Case study: a minibinder for a Thermoprotei chorismate mutase

The starting design is an 82-residue minibinder that lays two helices against a largely helical surface of chorismate mutase from Thermoprotei. All structures and binding effects described here come from computer modelling rather than measurement.

Target sequence: MSYLEELRNEIDVIDEELVRLIAKRLRIVREIARFKVENRIKLLDTQREFKVIEKVRKFSQELGVDPEYLETIFKIIMLICLKEEVRYVEERSSYRCCWEDG

Starting design: VSNRIPPEAREMIDHYVGWLLEPPFERAKDDESEEARRRLAAEGEAYARIVAAIVGGPGDEEALRLAREAAERHIREFLASR

Folding the sequences together gives this model.
Amino acid sequence: MSYLEELRNEIDVIDEELVRLIAKRLRIVREIARFKVENRIKLLDTQREFKVIEKVRKFSQELGVDPEYLETIFKIIMLICLKEEVRYVEERSSYRCCWEDG
Amino acid sequence: VSNRIPPEAREMIDHYVGWLLEPPFERAKDDESEEARRRLAAEGEAYARIVAAIVGGPGDEEALRLAREAAERHIREFLASR
Repeated sequence: MSYLEELRNEIDVIDEELVRLIAKRLRIVREIARFKVENRIKLLDTQREFKVIEKVRKFSQELGVDPEYLETIFKIIMLICLKEEVRYVEERSSYRCCWEDG
Repeated sequence: VSNRIPPEAREMIDHYVGWLLEPPFERAKDDESEEARRRLAAEGEAYARIVAAIVGGPGDEEALRLAREAAERHIREFLASR
């Protein structure tokens, strides 16, 4: 096996781990969405989002990674998760009927 | 009859397009060149397409239209504020 093939195999293992972690994050946000609906809490929480990005930036700096790269990645991950929360709520609700009301 | 666009979808689009543009805005805050303006427009289009694809799915023209409008508005507001 070439050195390049060895490095690519290491990347494949890392990618699998990343997919698993993202999938776990999606499962957790579905539980969070259920809690928010039951307690009448808005799904979008910008204060929490800002705190997540602050932690990501700080950890990126500590690891010597450009914080802007990971900031962009995590904003996209959070958008995907927020879309999942909305989808979860819409599947369990007749909420669409309320949208037309003035 | 069709309902108006869900507030969550419209809010998601507006918020995330603007939020993704914050680092580009920071890089452009002291650069009034035409190249900087073109770069902001290109970044806005790229983020609009990403956000629209996630919120509305592939080929959702309404989500894309809203995302493009959001990008244009955020860029216009940024340029006016510096």

The binder's first helix supplies most of the contacts. Its H15 and Y16 hydrogen-bond to target E49, while its M12, Y16, W19 and L20 cover a stripe formed by target K75, M78, L79, L82 and K83. Salt bridges flank this region, joining binder E11 to target K42 and binder R27 to target E68. From the second helix, V51, I54 and V55 meet the target around L79, I80 and K83. Each variant is built on, and compared with, the best design so far, called the working design.

The pair N3Q and Y16K, applied to this binder, yields a far looser predicted binder. In the binder's N-terminal loop, N3 only grazes target W99, but Y16 bonds to target E49 and lies against K75, M78 and L79. The variant cannot be placed reliably on the target. Trading an aromatic ring for a charge beside hydrophobic residues is the likelier cause, although the mutations are not tested separately. Neither is kept.

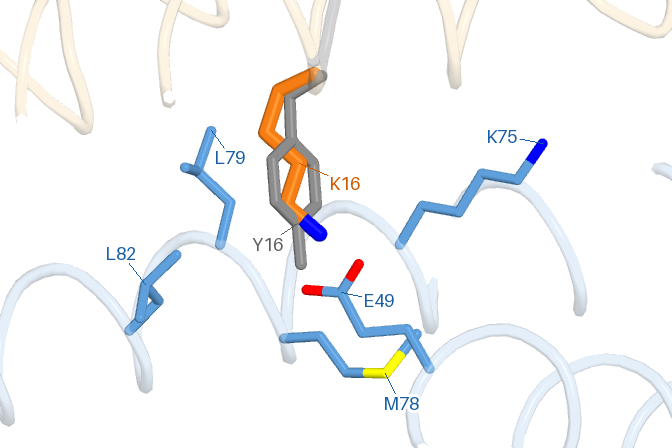
Y16K, with the variant overlaid on the earlier design's pose, showing the old side chain in gray, the new in orange, and target E49, K75, M78, L79 and L82 in blue. The close-ups each come from a single predicted structure, whose polar contacts are dashed; some don't hold up in repeat predictions, and the text doesn't count them.

The variant with W19F and G56Q is predicted to gain affinity. F19 keeps the tryptophan's contacts with target E49, F50, K75 and M78, including the backbone hydrogen bond to K75, though in this model it falls short of I53. A turn away, binder E22 gains a salt bridge to target K75. On the second helix, G56 brushes target K83 and Q56 finds no lasting partner. The smaller ring may let the first helix settle better, but the gain belongs to the pair, and both enter the working design.

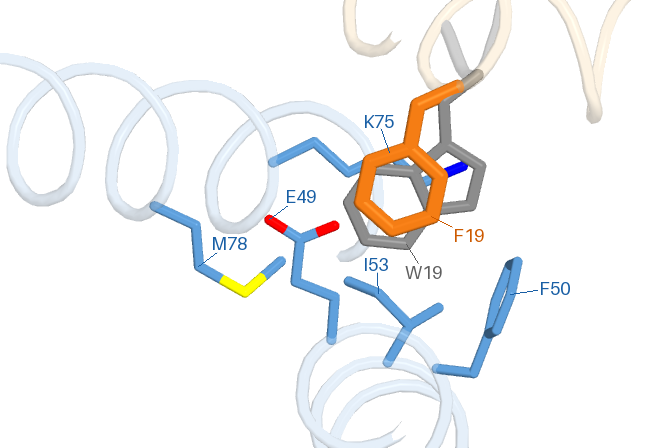
W19F beside target E49, F50, I53, K75 and M78.

In this binder, Y16W with R27K sharply reduces computed binding. No dependable bound arrangement emerges. Tryptophan is bulkier than tyrosine and lacks its hydroxyl, so it may be unable to bond to target E49 while fitting against M78 and L79. Lysine keeps the charge of binder R27 but has less reach toward target E68. Either change could contribute, and both are dropped.

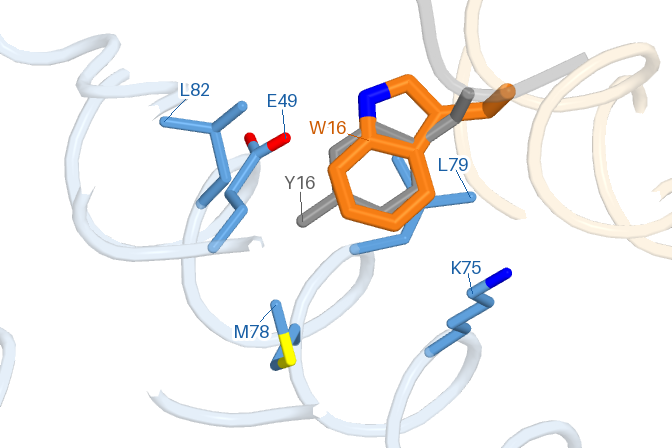
Y16W with target E49, K75, M78, L79 and L82.

When H15S and V51M are put into the binder, predicted affinity falls steeply. Binder H15 rests on target L44 and T46 and hydrogen-bonds to E49, while binder V51 touches target L79. Serine is probably too short to do the histidine's work, and methionine may crowd the second helix, but the variant has no trustworthy pose in which to check either idea. The working design stands.

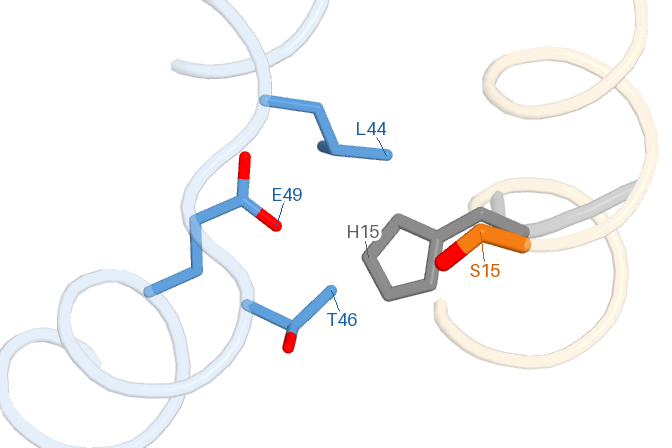
H15S near target L44, T46 and E49.

Carrying E8F, the binder is improved in modelled binding relative to the working design. The glutamate, in the loop before the first helix, only skims target V86. Phenylalanine reaches target K42, L43, L44, L82, V86, C98 and W99, a mostly nonpolar cluster that plausibly suits a ring better than a carboxylate. Farther along, binder R27 adds packing against target E68. E8F is carried forward.

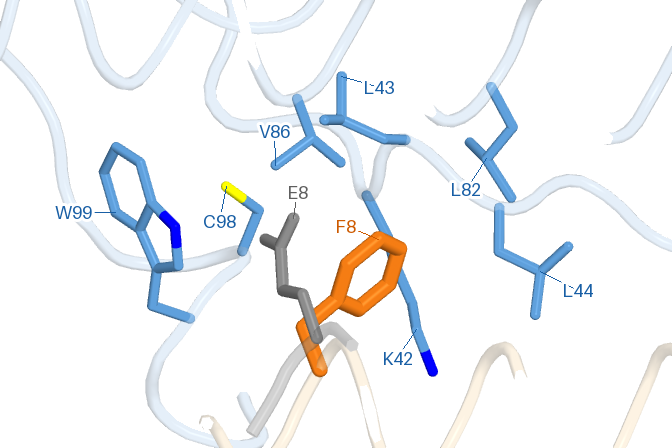
E8F among target K42, L43, L44, L82, V86, C98 and W99.

Applying E11A and E22Q, both on the first helix, yields a looser predicted binder. Alanine gives up E11's salt bridge to target K42 and its contact with L44. Q22 holds target K75 by a hydrogen bond where E22 makes a salt bridge. Each glutamate also lies near a like charge, target D101 and E71 respectively, but relief from that repulsion apparently does not repay the losses. Neither mutation is retained.

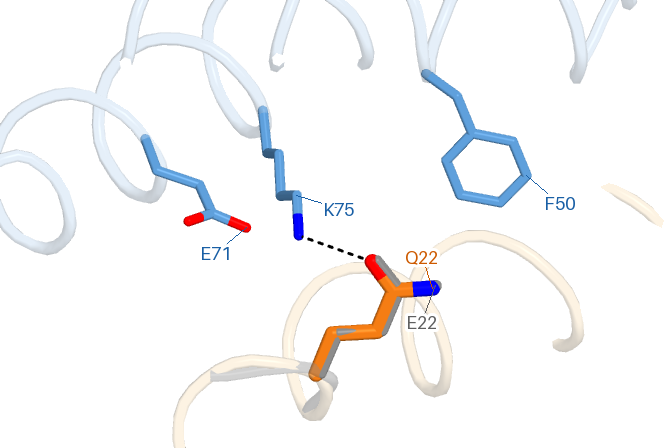
E22Q with target F50, E71 and K75.

The variant with E11D and E22Q is expected to lose affinity. Aspartate preserves the charge at binder position 11, yet, being a methylene shorter, holds neither target K42 nor L44. Q22 again exchanges a salt bridge for a hydrogen bond to target K75. Since this variant and the preceding one share E22Q, they do not reveal which position costs more. Both glutamates stay.

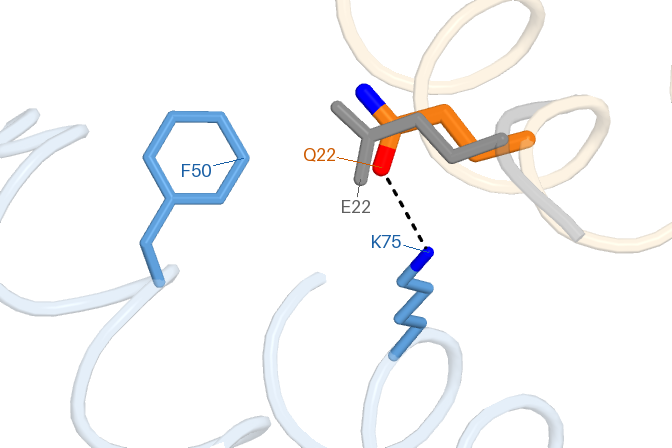
E22Q beside target F50 and K75.

In this binder, P23L does not appreciably alter predicted binding. Leucine lies against target E68 and E71 just as the proline of the first helix does, and these acidic neighbours presumably offer a larger hydrophobic group little. Binder R27 loses its packing against target E68, and binder Y47 its contact with target T72, at no evident net cost. The working design keeps proline.

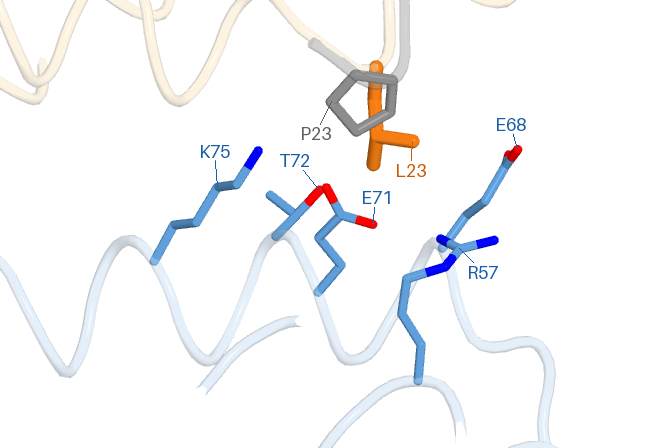
P23L with target R57, E68, E71, T72 and K75.

When L20I and V55M are put into the binder, computed affinity falls a long way. L20 rests against target K75, whereas I20 makes only glancing contact with K75 and I76. On the second helix, V55's backbone hydrogen bond to target K83 gives way to faint contacts from M55 to target L79 and K83. Binder E11 also lets go of target K42 and L44, which suggests that the altered shapes disturb the seating of the whole binder. Both mutations are discarded.

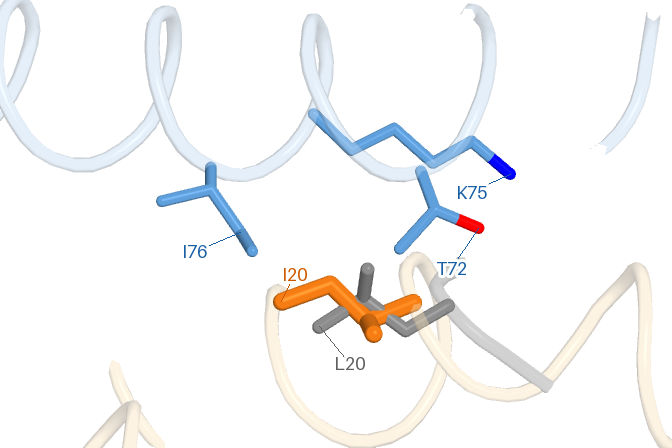
L20I near target T72, K75 and I76.

Carrying P6I, the binder is impaired in predicted binding. At this loop position, neither the working design's proline nor the isoleucine consistently touches the target. Distant binder R27 loses packing against target E68, but it does so with P23L too, so the contacts do not explain the result. Proline's restraint on the backbone may matter, and it is retained.

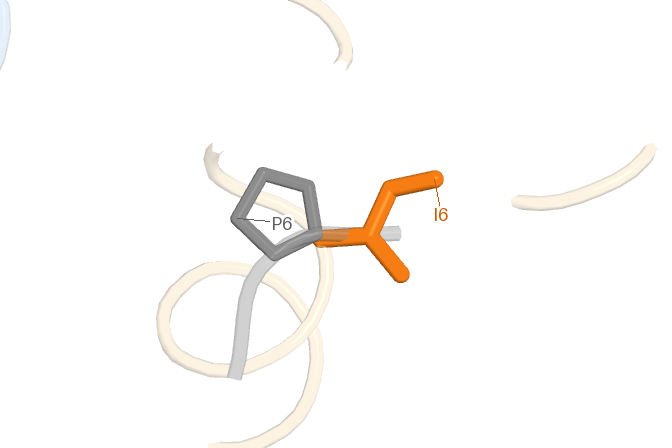
P6I, with no target residue close enough to be drawn.

The pair Y16I and P23T, applied to this binder, yields a much looser binder in the model. The variant has no well-defined placement on the target. Isoleucine cannot reproduce Y16's hydrogen bond to target E49 or present a flat ring to M78 and L79, while threonine changes the surface facing target E68 and E71. Every replacement of Y16 so far accompanies a large loss, which implicates the tyrosine, although each comes with a second mutation. The pair is not adopted.

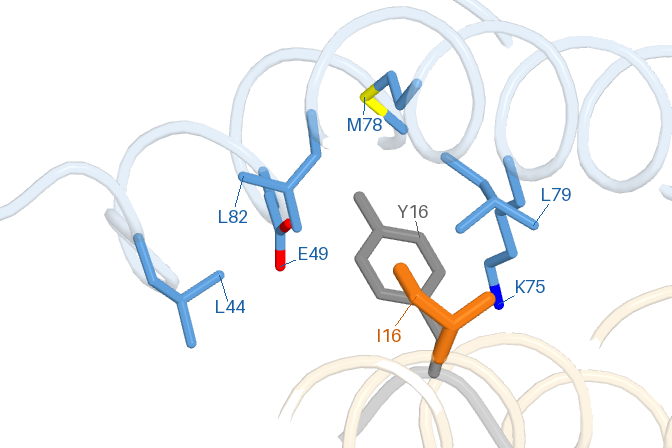
Y16I with target L44, E49, K75, M78, L79 and L82.

The variant with F8S and P23L is predicted to gain affinity. Serine surrenders all of the phenylalanine's contacts, and L23 meets target E68 and E71 as proline does. Binder E11 loses its salt bridge to target K42, and binder R27 its packing against target E68. In exchange, the binder's N-terminus engages a target loop: S2 makes a backbone hydrogen bond with target K42, and I5 lies against target R40 and pairs backbone to backbone with L43. Because P23L alone is neutral, F8S probably drives the gain, by itself or together with the leucine, perhaps by vacating space that the N-terminus can use. Both mutations join the working design.

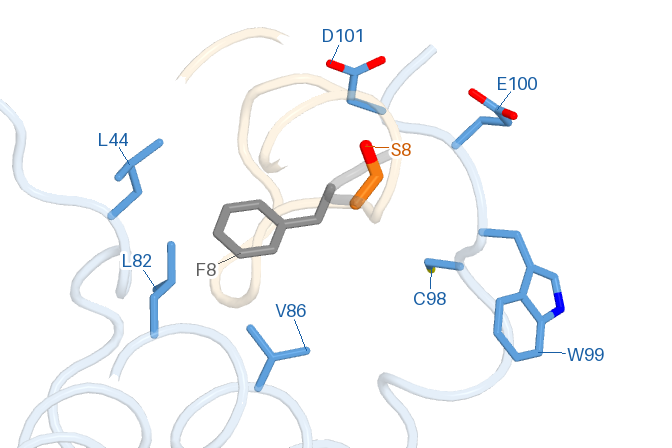
F8S with target L44, L82, V86 and C98 through D101.

In this binder, I5Y greatly reduces modelled binding. Isoleucine nestles among target V37, R40, I41 and L43. Tyrosine touches target V37, K42 and L43 but forfeits the backbone pairing with L43. Binder P7 also leaves target L82, and binder I54 loses a backbone hydrogen bond to target K83. The ring seems too large to let the two loops lie together, and I5 stays.

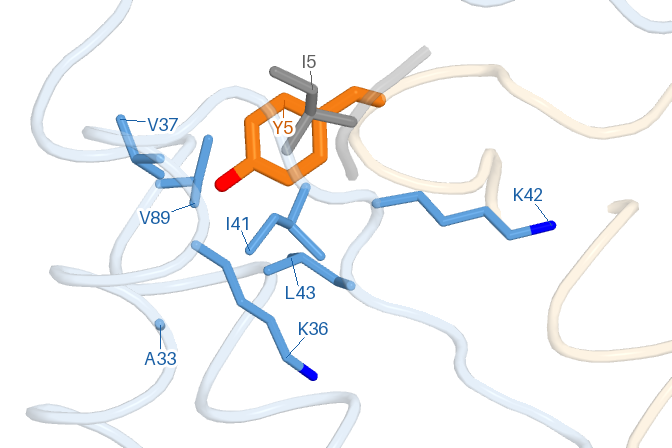
I5Y among target residues including V37, I41, K42 and L43.

When P6F and E11Y are put into the binder, predicted affinity drops sharply. Locally, both add contact: F6 reaches target L43 and V89 as well as the V86 that proline touches, and Y11 settles on target L44, which E11 now only grazes. However, binder S2 loses its bond to target K42, binder I5 its packing against target L43, and binder F19 a contact it has by now made with target I53. The added bulk appears to displace more useful interactions, and neither mutation is kept.

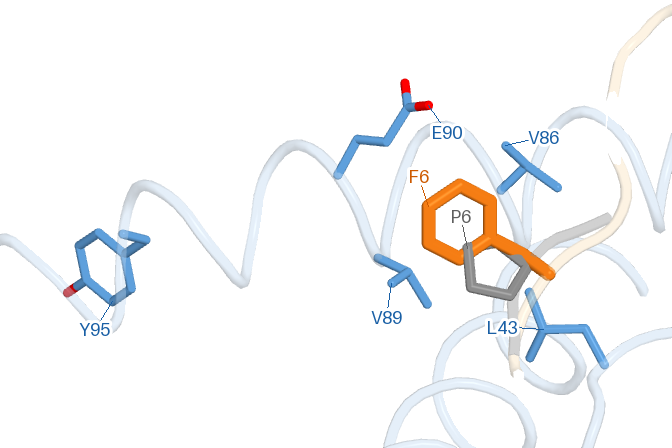
P6F beside target L43, V86, V89, E90 and Y95.

Carrying M12L and Q56Y, the binder is weaker in computed binding than the working design. M12 spans target L82, K83 and V86, while the shorter, branched leucine meets L79 and L82, and binder P7 loses touch with target L82. Y56 makes no stable contact in place of Q56's faint one with target K83. Lost reach at position 12 is a reasonable explanation, though it is not isolated. The pair is set aside.

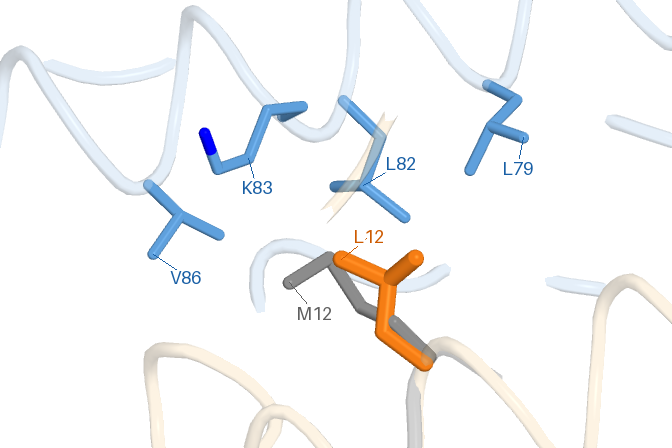
M12L with target L79, L82, K83 and V86.

N3G, applied to this binder, yields a looser predicted binder. The asparagine only brushes target K42, but with glycine that contact disappears, along with the backbone hydrogen bond from neighbouring S2 to the same lysine. Glycine's flexibility may make the N-terminus harder to hold in place. N3 is retained.

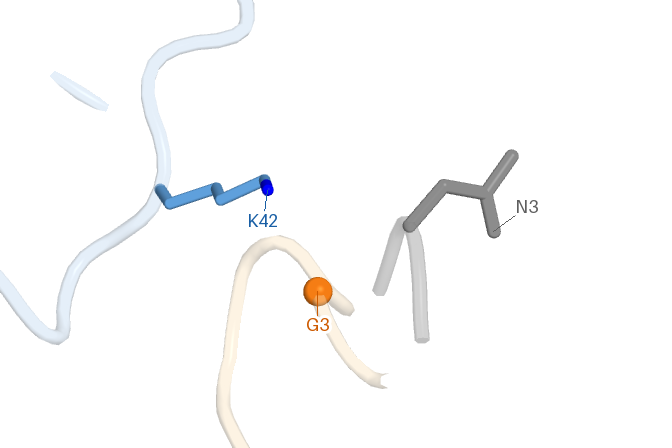
N3G near target K42.

The best design overall is therefore the one formed when F8S and P23L are added. It differs from the start by E8S, W19F, P23L and G56Q, and is predicted to bind far better, with a confidently modelled interface.

Final design: VSNRIPPSAREMIDHYVGFLLELPFERAKDDESEEARRRLAAEGEAYARIVAAIVQGPGDEEALRLAREAAERHIREFLASR

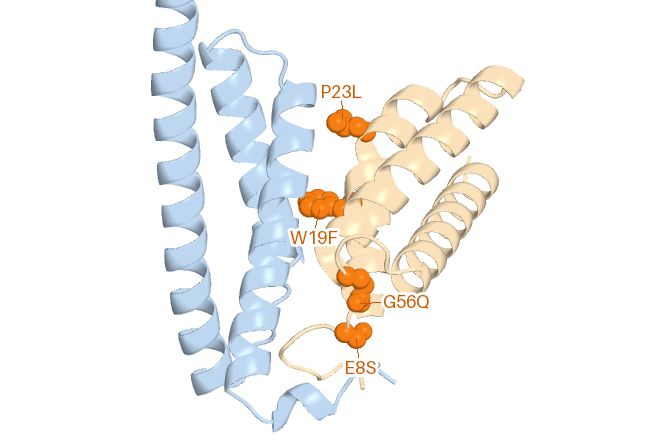
The whole final complex, with the target in pale blue, the binder in pale orange and the side chains that differ from the start as orange spheres.

Against this target, the predictions favor a helix that combines hydrogen bonding with close nonpolar fit. Binder H15 and Y16 both bond to target E49, and binder M12, Y16, F19 and L20 cover the target helix from K75 to V86. The favored designs have a long, flexible side chain at position 12, a compact aromatic at 19 and leucine at 20, supported by the aliphatic V51, I54 and V55 around target L79, I80 and K83. At the edge, they pair an acid at binder position 22 with target K75 and arginine at 27 with target E68, while position 23 accepts proline or leucine.

The predictions also favor an N-terminus lying along the target loop from R40 to L43, with isoleucine at binder position 5, proline at 6 and a small serine at 8, although phenylalanine at 8 also improves on glutamate. They argue against glycine at position 3, bulky rings at 5 or at 6 and 11 together, and changes that remove the hydrogen bonds to target E49. Extra contact at one side chain appears to be a poor trade when it costs backbone hydrogen bonds nearby.